# Refining an antibody Fv against a PRC-barrel protein

The target is a PRC-barrel domain-containing protein from Bacillaceae.

Target sequence: MMISELQMKEIISVETGQRLGHLSDLEVDVERGRILALIVSAKGKMMGLFGKEEEIVIPWETIVTIGEDVILVKNVTKPVVYPEQKVE

Starting Fv, numbered sequentially along each chain: VH: EVQLVQSGAEVKKPGASVKVSCKASGYTFTDFNMHWVRQAPGQGLEWIGYIMTFVGYTTYRRKFQGRVTMTADTSTSTVYMELSSLRSEDTAVYYCARLYSYSDDVIGFDYWGQGTLVTVSS VL: DVQVTQSPSSLSASVGDRVTITCRSSQSLLDVFGRNLLSWYLHKPGKAPQLLIYEASNRASGVPDRFSGSGSGTDFTLTISSLQPEDFATYYCQQLNSPPSTFGQGTKVEIK

Folding the sequences together gives this model.
Amino acid sequence: MMISELQMKEIISVETGQRLGHLSDLEVDVERGRILALIVSAKGKMMGLFGKEEEIVIPWETIVTIGEDVILVKNVTKPVVYPEQKVE
Amino acid sequence: EVQLVQSGAEVKKPGASVKVSCKASGYTFTDFNMHWVRQAPGQGLEWIGYIMTFVGYTTYRRKFQGRVTMTADTSTSTVYMELSSLRSEDTAVYYCARLYSYSDDVIGFDYWGQGTLVTVSS
Amino acid sequence: DVQVTQSPSSLSASVGDRVTITCRSSQSLLDVFGRNLLSWYLHKPGKAPQLLIYEASNRASGVPDRFSGSGSGTDFTLTISSLQPEDFATYYCQQLNSPPSTFGQGTKVEIK
Repeated sequence: MMISELQMKEIISVETGQRLGHLSDLEVDVERGRILALIVSAKGKMMGLFGKEEEIVIPWETIVTIGEDVILVKNVTKPVVYPEQKVE
Repeated sequence: EVQLVQSGAEVKKPGASVKVSCKASGYTFTDFNMHWVRQAPGQGLEWIGYIMTFVGYTTYRRKFQGRVTMTADTSTSTVYMELSSLRSEDTAVYYCARLYSYSDDVIGFDYWGQGTLVTVSS
Repeated sequence: DVQVTQSPSSLSASVGDRVTITCRSSQSLLDVFGRNLLSWYLHKPGKAPQLLIYEASNRASGVPDRFSGSGSGTDFTLTISSLQPEDFATYYCQQLNSPPSTFGQGTKVEIK
């Protein structure tokens, strides 16, 4: 399976039933050749506009199913929140 | 005009099964998950589980696991909940309720079906 | 499972009174996006529940501004600033943060 195929799949939390969005990045262990986590950019209420970006880190072991169109995940916890750039 | 229309009241004997339908209209069916909630006489609201209408994945409260089955028919915009091995304590009003499935909002159960009374009597 | 507990279980009030109902959760209701996944419903016999407040503090569409919600984490409050005749009902809080979703036991608001 190609990484580009994973990027086309929608990531969905089975616990909350929420459609989290699509893969935006991967966390990899280059020394062992392993994928550690899927990274999803969280969409806020201002879809398609400039605003705060929050990233969700989904550890590989929390994936329930990788289907043709979807990736089902569970135990989605603590997002990686990127603070807005400091003004001063 | 969002509407959730449920099937009519049912009277069942212990050990039987019941299948309640919930037909949605006025919105894009697969943009919302469908939850089921019941209220037994003199009791509060009890969540049963939900179905992701987009993919058909289901999650049930543990006490119902093995007795409940939820299905969705996207061609008719209808969700079904089947409860088997009925007992007298399953007597309740059963509601369907929608929840927005995209993660940009969690609006709560903004629309509910009218309720379906299921009576289990010996 | 996450437990949510309402207080009081019932109350008597007059039209025009300010009414306050609390909901306490056994765990934080902050989701992975920092939202408080706590909803409030109004329920009258023979009718479906009606959503009043979502995400702890947002009024649902068509809900009068006399209804307000507040709180964060584990402690939440529904306030009715001036009770109207149509507000005599049972009120429920609900957590949507962790399955199974759970409702409070309800608060019955009765005519004094």

All structures and binding changes described here are computed predictions, unconfirmed by measurement.

## Trial 1: heavy Y100D/S103P and light P99V

The prediction for heavy Y100D/S103P with light P99V is enhanced binding, and the variant becomes the baseline. Heavy S103 packs against target Q18 and L20 and hydrogen-bonds to the target R19 backbone, whereas proline only grazes Q18 and R19. Heavy position 100 has no steady contact either way, and light V99 rests on target E15 as its predecessor does. The contacts do not explain the gain, although proline may usefully stiffen CDR-H3.

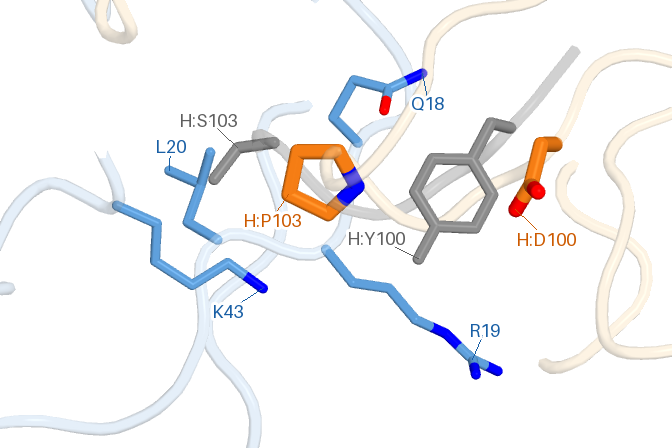
Heavy Y100D/S103P near target Q18, R19, L20 and K43, with old side chains gray, new ones orange and target residues blue. In every panel, a dashed line is a polar contact in that particular model; only those that persist from model to model count as bonds in the text.

## Trial 2: heavy P103E and light V99K

Relative to the baseline, heavy P103E with light V99K makes the Fv a far poorer predicted binder. Charges replace nonpolar side chains beside target Q18 and R19, and E15, respectively. The pairings look complementary, but nearby opposite charges do not guarantee a salt bridge. No reliable complex emerges, so the cause is unclear.

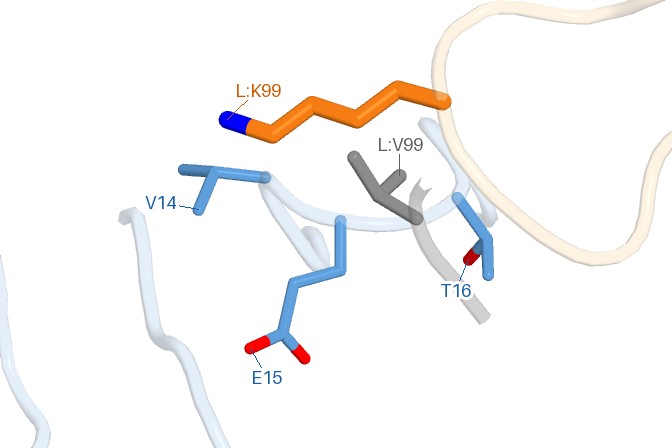
Light V99K near target V14, E15 and T16.

## Trial 3: heavy T30Q/M52W

Heavy T30Q/M52W is expected to leave the Fv much less able to bind. In the baseline, the heavy T30 backbone hydrogen-bonds to target R19, and heavy M52 lies against target I12 and L72. The variant cannot be placed with confidence. A rigid indole may not fit where flexible methionine does, though the glutamine could also contribute.

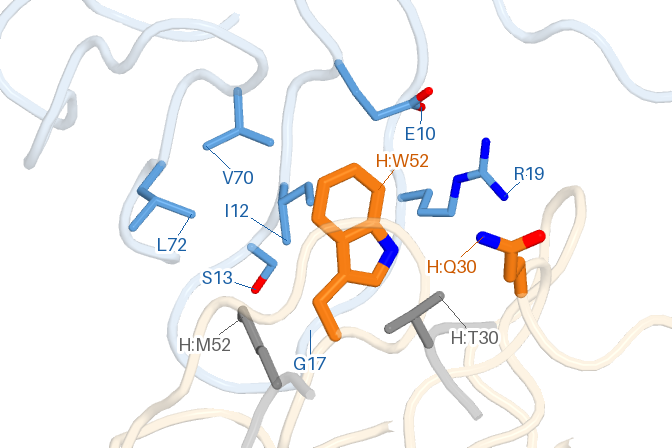
Heavy T30Q/M52W near target I12, R19, V70 and L72.

## Trial 4: heavy S101T/P103E

Introduced into the baseline, heavy S101T/P103E is a neutral change for predicted binding and is not kept. Heavy position 101 trades its backbone bond with target R19 for packing against target Q18, which the heavy E103 backbone also engages. Heavy N33 and Y102 lose hydrogen bonds, while added aromatic packing elsewhere may compensate. Because the glutamate is tolerated here, light V99K becomes the likelier culprit in trial 2.

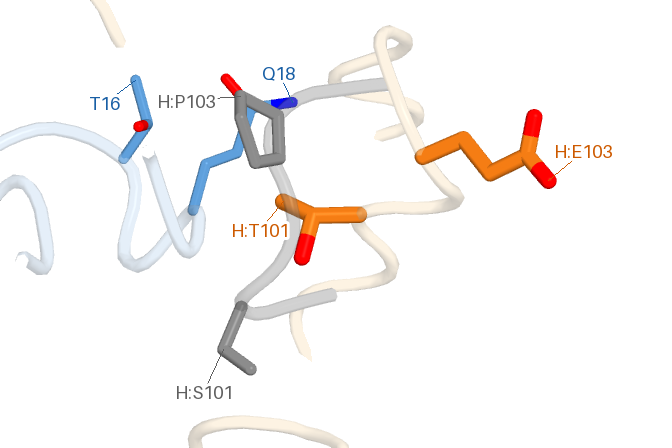
Heavy S101T/P103E near target T16 and Q18, with the old binder laid onto the new pose.

## Trial 5: heavy N33P and light N97P

The Fv bearing heavy N33P and light N97P badly underperforms the baseline in the model, with no dependable binding mode. Heavy N33 hydrogen-bonds to the target G17 backbone, which a proline side chain cannot do. Light N97 has no steady contact, but either proline could distort its loop.

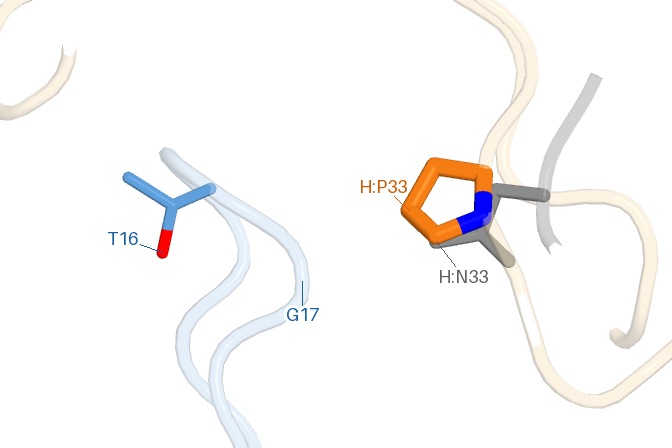
Heavy N33P near target T16 and G17.

## Trial 6: heavy Y50F/F54P/Y57H and light F33R

Heavy Y50F/F54P/Y57H with light F33R is predicted to reduce binding sharply. In the baseline, heavy Y50 hydrogen-bonds to the target V14 backbone, heavy F54 covers target I12 and R19, heavy Y57 covers target V14 and L72, and light F33 meets target I56. The variant has no trustworthy placement. Losing a hydroxyl and so much hydrophobic surface is a plausible cause, but no single mutation can be blamed.

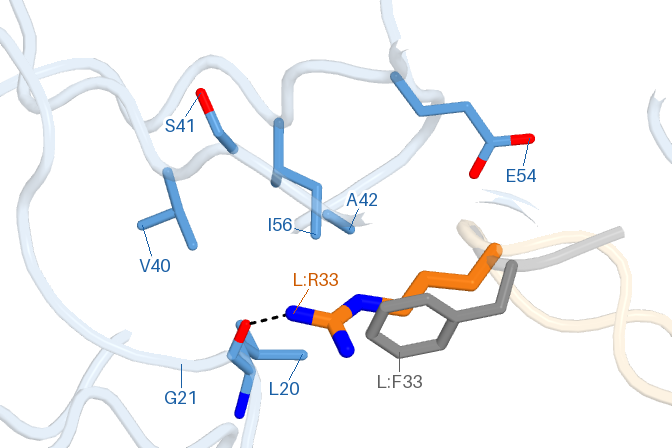
Light F33R near target L20, A42, E54 and I56.

## Trial 7: heavy F54Y/S101L

Compared with the baseline, heavy F54Y/S101L gives a better predicted binder and is carried forward. The ring at heavy position 54 exchanges target I12 and R19 for V70. Heavy L101 reaches target I12 while preserving the backbone bond to R19. Light L37 and V99 gain contacts with target T16 and E15, respectively, although heavy T30 loses its hydrogen bond. Fuller coverage of the hydrophobic patch may underlie the gain.

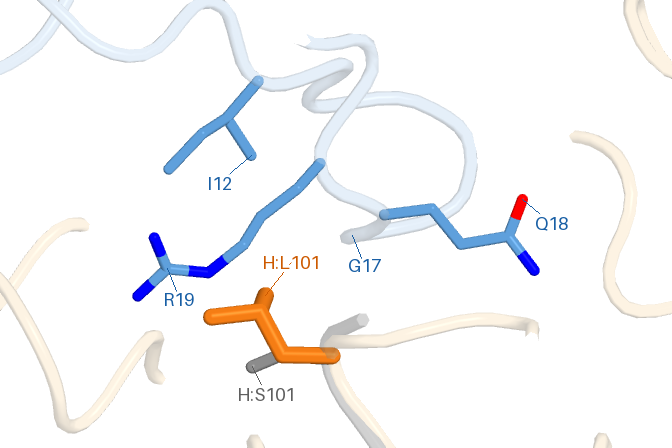
Heavy S101L near target I12, G17, Q18 and R19.

## Trial 8: heavy F109L

Heavy F109L is expected to leave the Fv better able to bind, and it joins the baseline. Neither residue steadily touches the target, so contacts offer no explanation. The effect belongs to this mutation alone and may reflect altered packing at the base of CDR-H3.

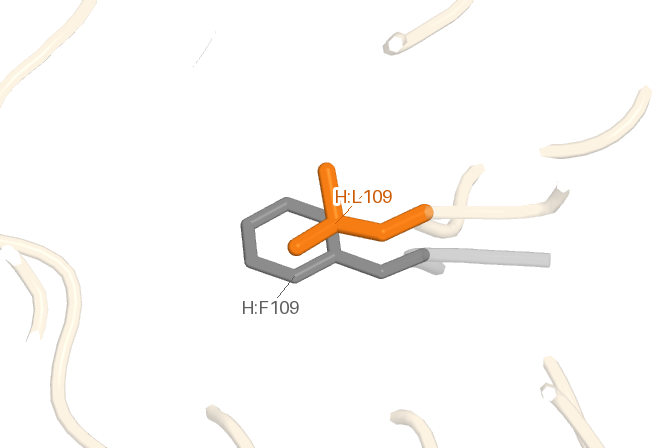
Heavy F109L, with no target residue close enough to be drawn.

## Trial 9: heavy D104N and light F33D/L37Y

Heavy D104N with light F33D/L37Y is a large setback for modelled binding, leaving the complex uncertain. Asparagine removes the charge that pairs heavy D104 with target K43. Aspartate replaces the light F33 ring lying on target L20 and I56, and tyrosine adds bulk where light L37 meets target T16. Burying a charge against nonpolar residues is probably costly, though all three changes may matter.

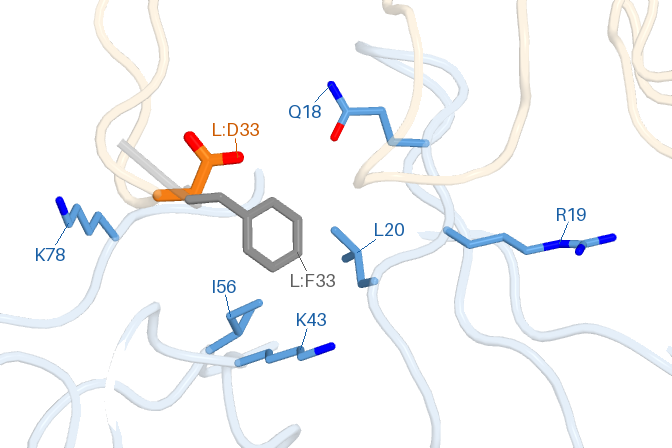
Light F33D near target L20, K43 and I56, with the variant laid onto the earlier design's pose.

## Trial 10: heavy F32Y/V106Y/I107Q and light R35K

The Fv bearing heavy F32Y/V106Y/I107Q and light R35K outperforms the baseline in predicted binding and replaces it. Heavy I107 only brushes target Q18, whereas glutamine packs and hydrogen-bonds there. Light position 35 gives up its own bond to that residue. Heavy positions 32 and 106 show no steady contact, but heavy Y54 and L101 gain packing against target I12. Either the new amide pairing or this packing could help.

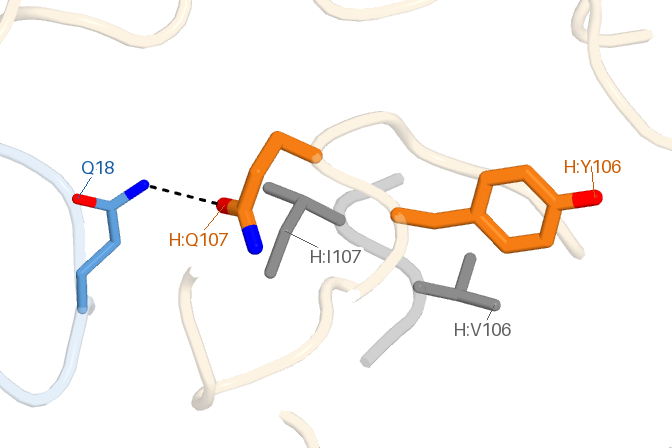
Heavy V106Y/I107Q near target Q18.

## Trial 11: heavy Y54L/Y102R/P103H and light L96F

The prediction for heavy Y54L/Y102R/P103H with light L96F is greatly reduced binding. Heavy L54 loses the tyrosine's packing against target I12 and V70, and heavy R102 scarcely reaches target R19, where like charges may repel. Heavy H103 finds target K45, while light position 96 stays marginal. Heavy N33 and light S98 also lose hydrogen bonds, and the losses apparently outweigh the new contacts.

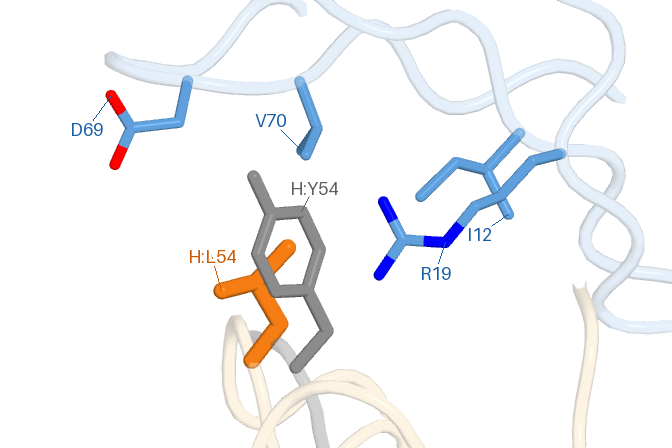
Heavy Y54L near target I12, R19, D69 and V70.

## Trial 12: heavy L99Y and light L96P/S98D

Relative to the baseline, heavy L99Y with light L96P/S98D makes a far poorer predicted binder. Heavy Y99 gains packing against target Q18, and light P96 remains peripheral. Light S98, however, hydrogen-bonds to target E15, and aspartate puts a like charge there instead. Repulsion is a plausible contributor, along with the loss of the light V99 backbone bond and light L37 packing.

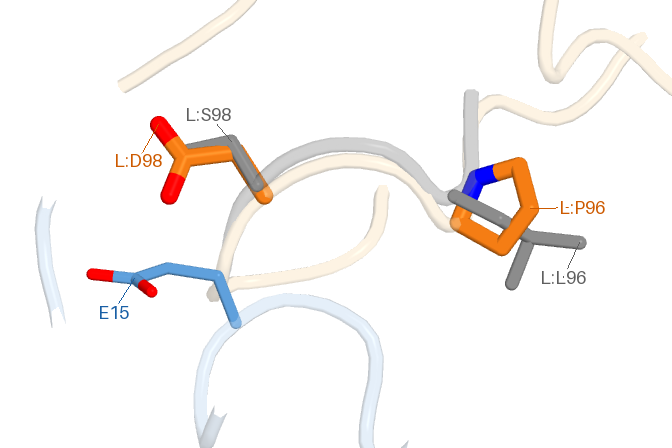
Light L96P/S98D near target E15.

## Trial 13: heavy Q107V

Heavy Q107V is expected to leave the Fv about as able to bind, so glutamine stays. Valine loses both the hydrogen bond and the packing with target Q18, while light F33 picks up contact there. The amide pairing from trial 10 therefore appears dispensable.

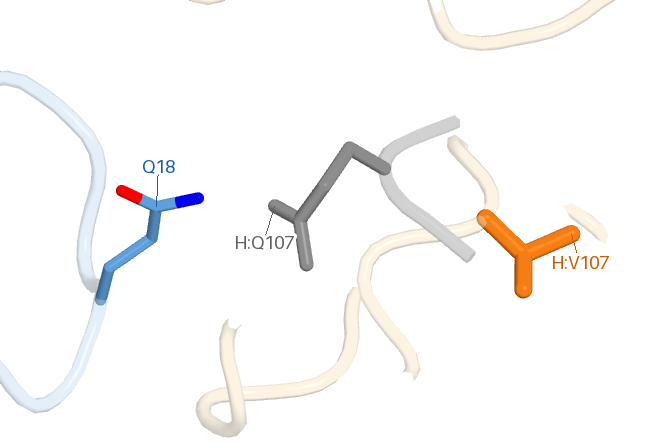
Heavy Q107V near target Q18.

## Trial 14: heavy Y54F/L99Q and light L96P/V99S

Introduced together, heavy Y54F/L99Q and light L96P/V99S are a major setback for computed binding. Heavy F54 retains target V70, but it and heavy L101 lose target I12. Light S99 still touches target E15, yet the hydrogen bonds from light positions 98 and 99 disappear. A new bond from heavy Q99 to the target T16 backbone does not rescue the variant. Light L96P, shared with trial 12, may bend CDR-L3 unfavorably, but its effect is not isolated.

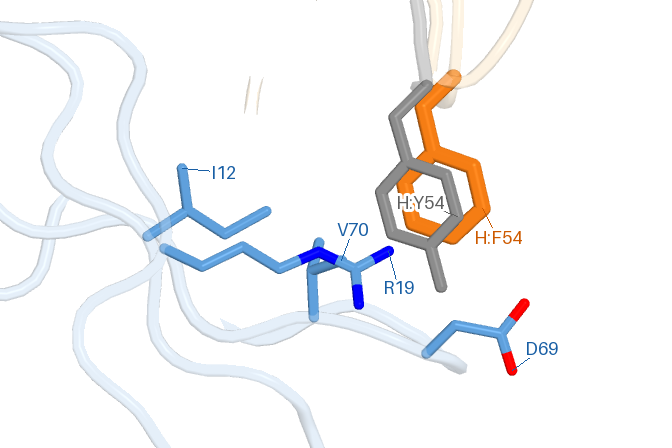
Heavy Y54F near target I12, R19, D69 and V70.

## Trial 15: heavy L101A and light D31S/V99A

The Fv bearing heavy L101A and light D31S/V99A performs like the baseline in the model and is not adopted. The pose shifts. Heavy A101 loses target I12 but keeps the backbone bond to R19, light A99 adds a backbone bond with target E15, and light S31 sheds only glancing contacts. Preserved main-chain bonding may explain why smaller side chains suffice.

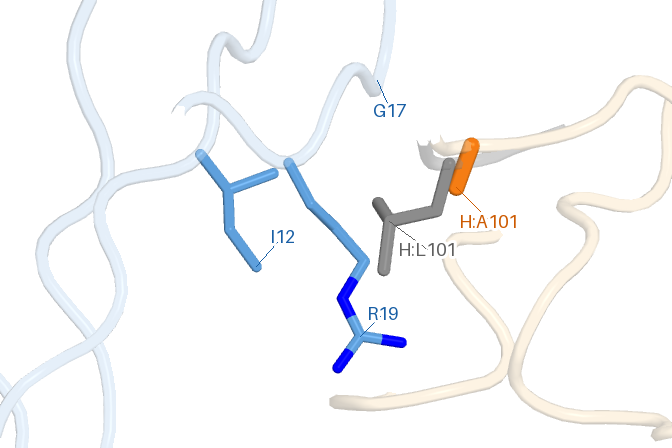
Heavy L101A near target I12, G17 and R19.

## Trial 16: heavy L99T/D105S

Heavy L99T/D105S is predicted to enhance binding and becomes the baseline. Threonine gives up a faint contact with target T16, and heavy position 105 has no steady partner before or after. Heavy P103 now packs against target Q18, which suggests an indirect adjustment of CDR-H3.

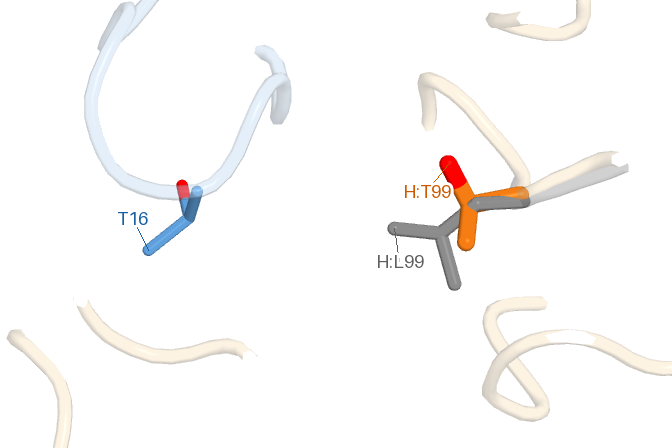
Heavy L99T near target T16.

## Trial 17: heavy L101S

Against the baseline, heavy L101S gives a roughly equivalent predicted binder, and leucine is retained. Serine loses target I12 but keeps the backbone bond to target R19, adding packing and another hydrogen bond there. Side-chain size again seems secondary at this position, hinting that heavy F54Y matters more in trial 7, although the background differs.

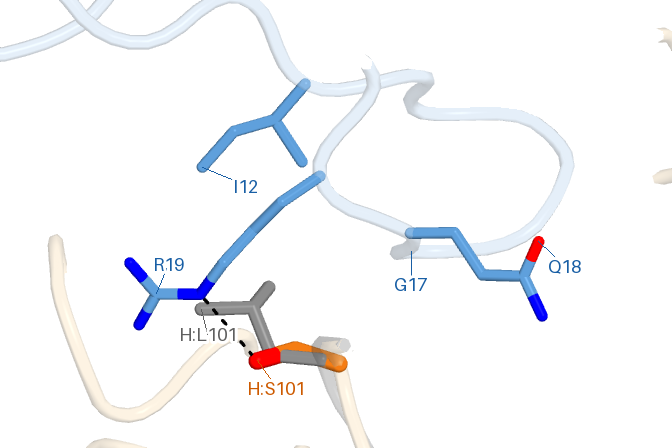
Heavy L101S near target I12, G17, Q18 and R19.

## The final design

The best design is the trial 16 baseline, predicted to bind far better than the start and modelled with a confident interface. It carries heavy F32Y/F54Y/L99T/Y100D/S101L/S103P/D105S/V106Y/I107Q/F109L and light R35K/P99V.

Final sequence: VH: EVQLVQSGAEVKKPGASVKVSCKASGYTFTDYNMHWVRQAPGQGLEWIGYIMTYVGYTTYRRKFQGRVTMTADTSTSTVYMELSSLRSEDTAVYYCARTDLYPDSYQGLDYWGQGTLVTVSS VL: DVQVTQSPSSLSASVGDRVTITCRSSQSLLDVFGKNLLSWYLHKPGKAPQLLIYEASNRASGVPDRFSGSGSGTDFTLTISSLQPEDFATYYCQQLNSVPSTFGQGTKVEIK

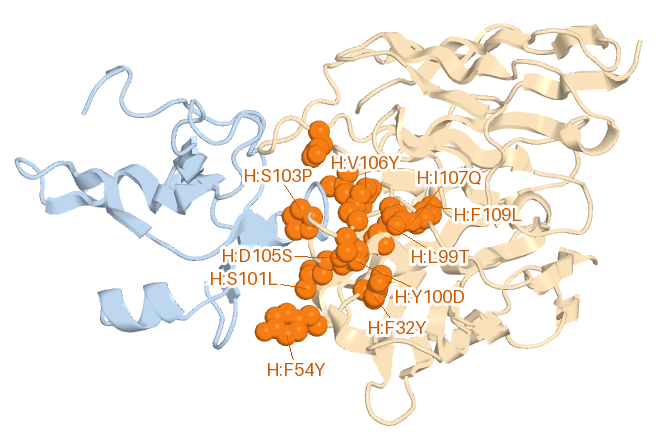
The final complex, with the target pale blue, the binder pale orange and side chains that differ from the start as orange spheres.

## What this target asks of a binder

The predictions favor nonpolar cover for two target patches. Heavy M52, Y54, V55 and Y57 cover target I12, V14, V70 and L72, while light V32 and F33 cover target L20, I56 and V76. Flexible methionine at heavy 52 and aromatic rings at heavy 54, heavy 57 and light 33 appear well suited.

Along target V14 to R19, the favored designs supply hydrogen bonds from the heavy N33 amide, the heavy Y50 and light S98 hydroxyls, and the backbones of heavy 101 and light 99. Heavy Y102 and light L37 add packing against target R19 and T16, respectively. Heavy 101 tolerates leucine, alanine or serine, and heavy 107 need not be polar. Positions outside the interface also count, as leucine at heavy 109 shows.

The predictions disfavor charge at light 33, an acid at light 98, lysine at light 99, tryptophan at heavy 52, a nonaromatic residue at heavy 54, and proline at heavy 33 or light 96 and 97. Each of these cautions is inferred from mutations made in combination.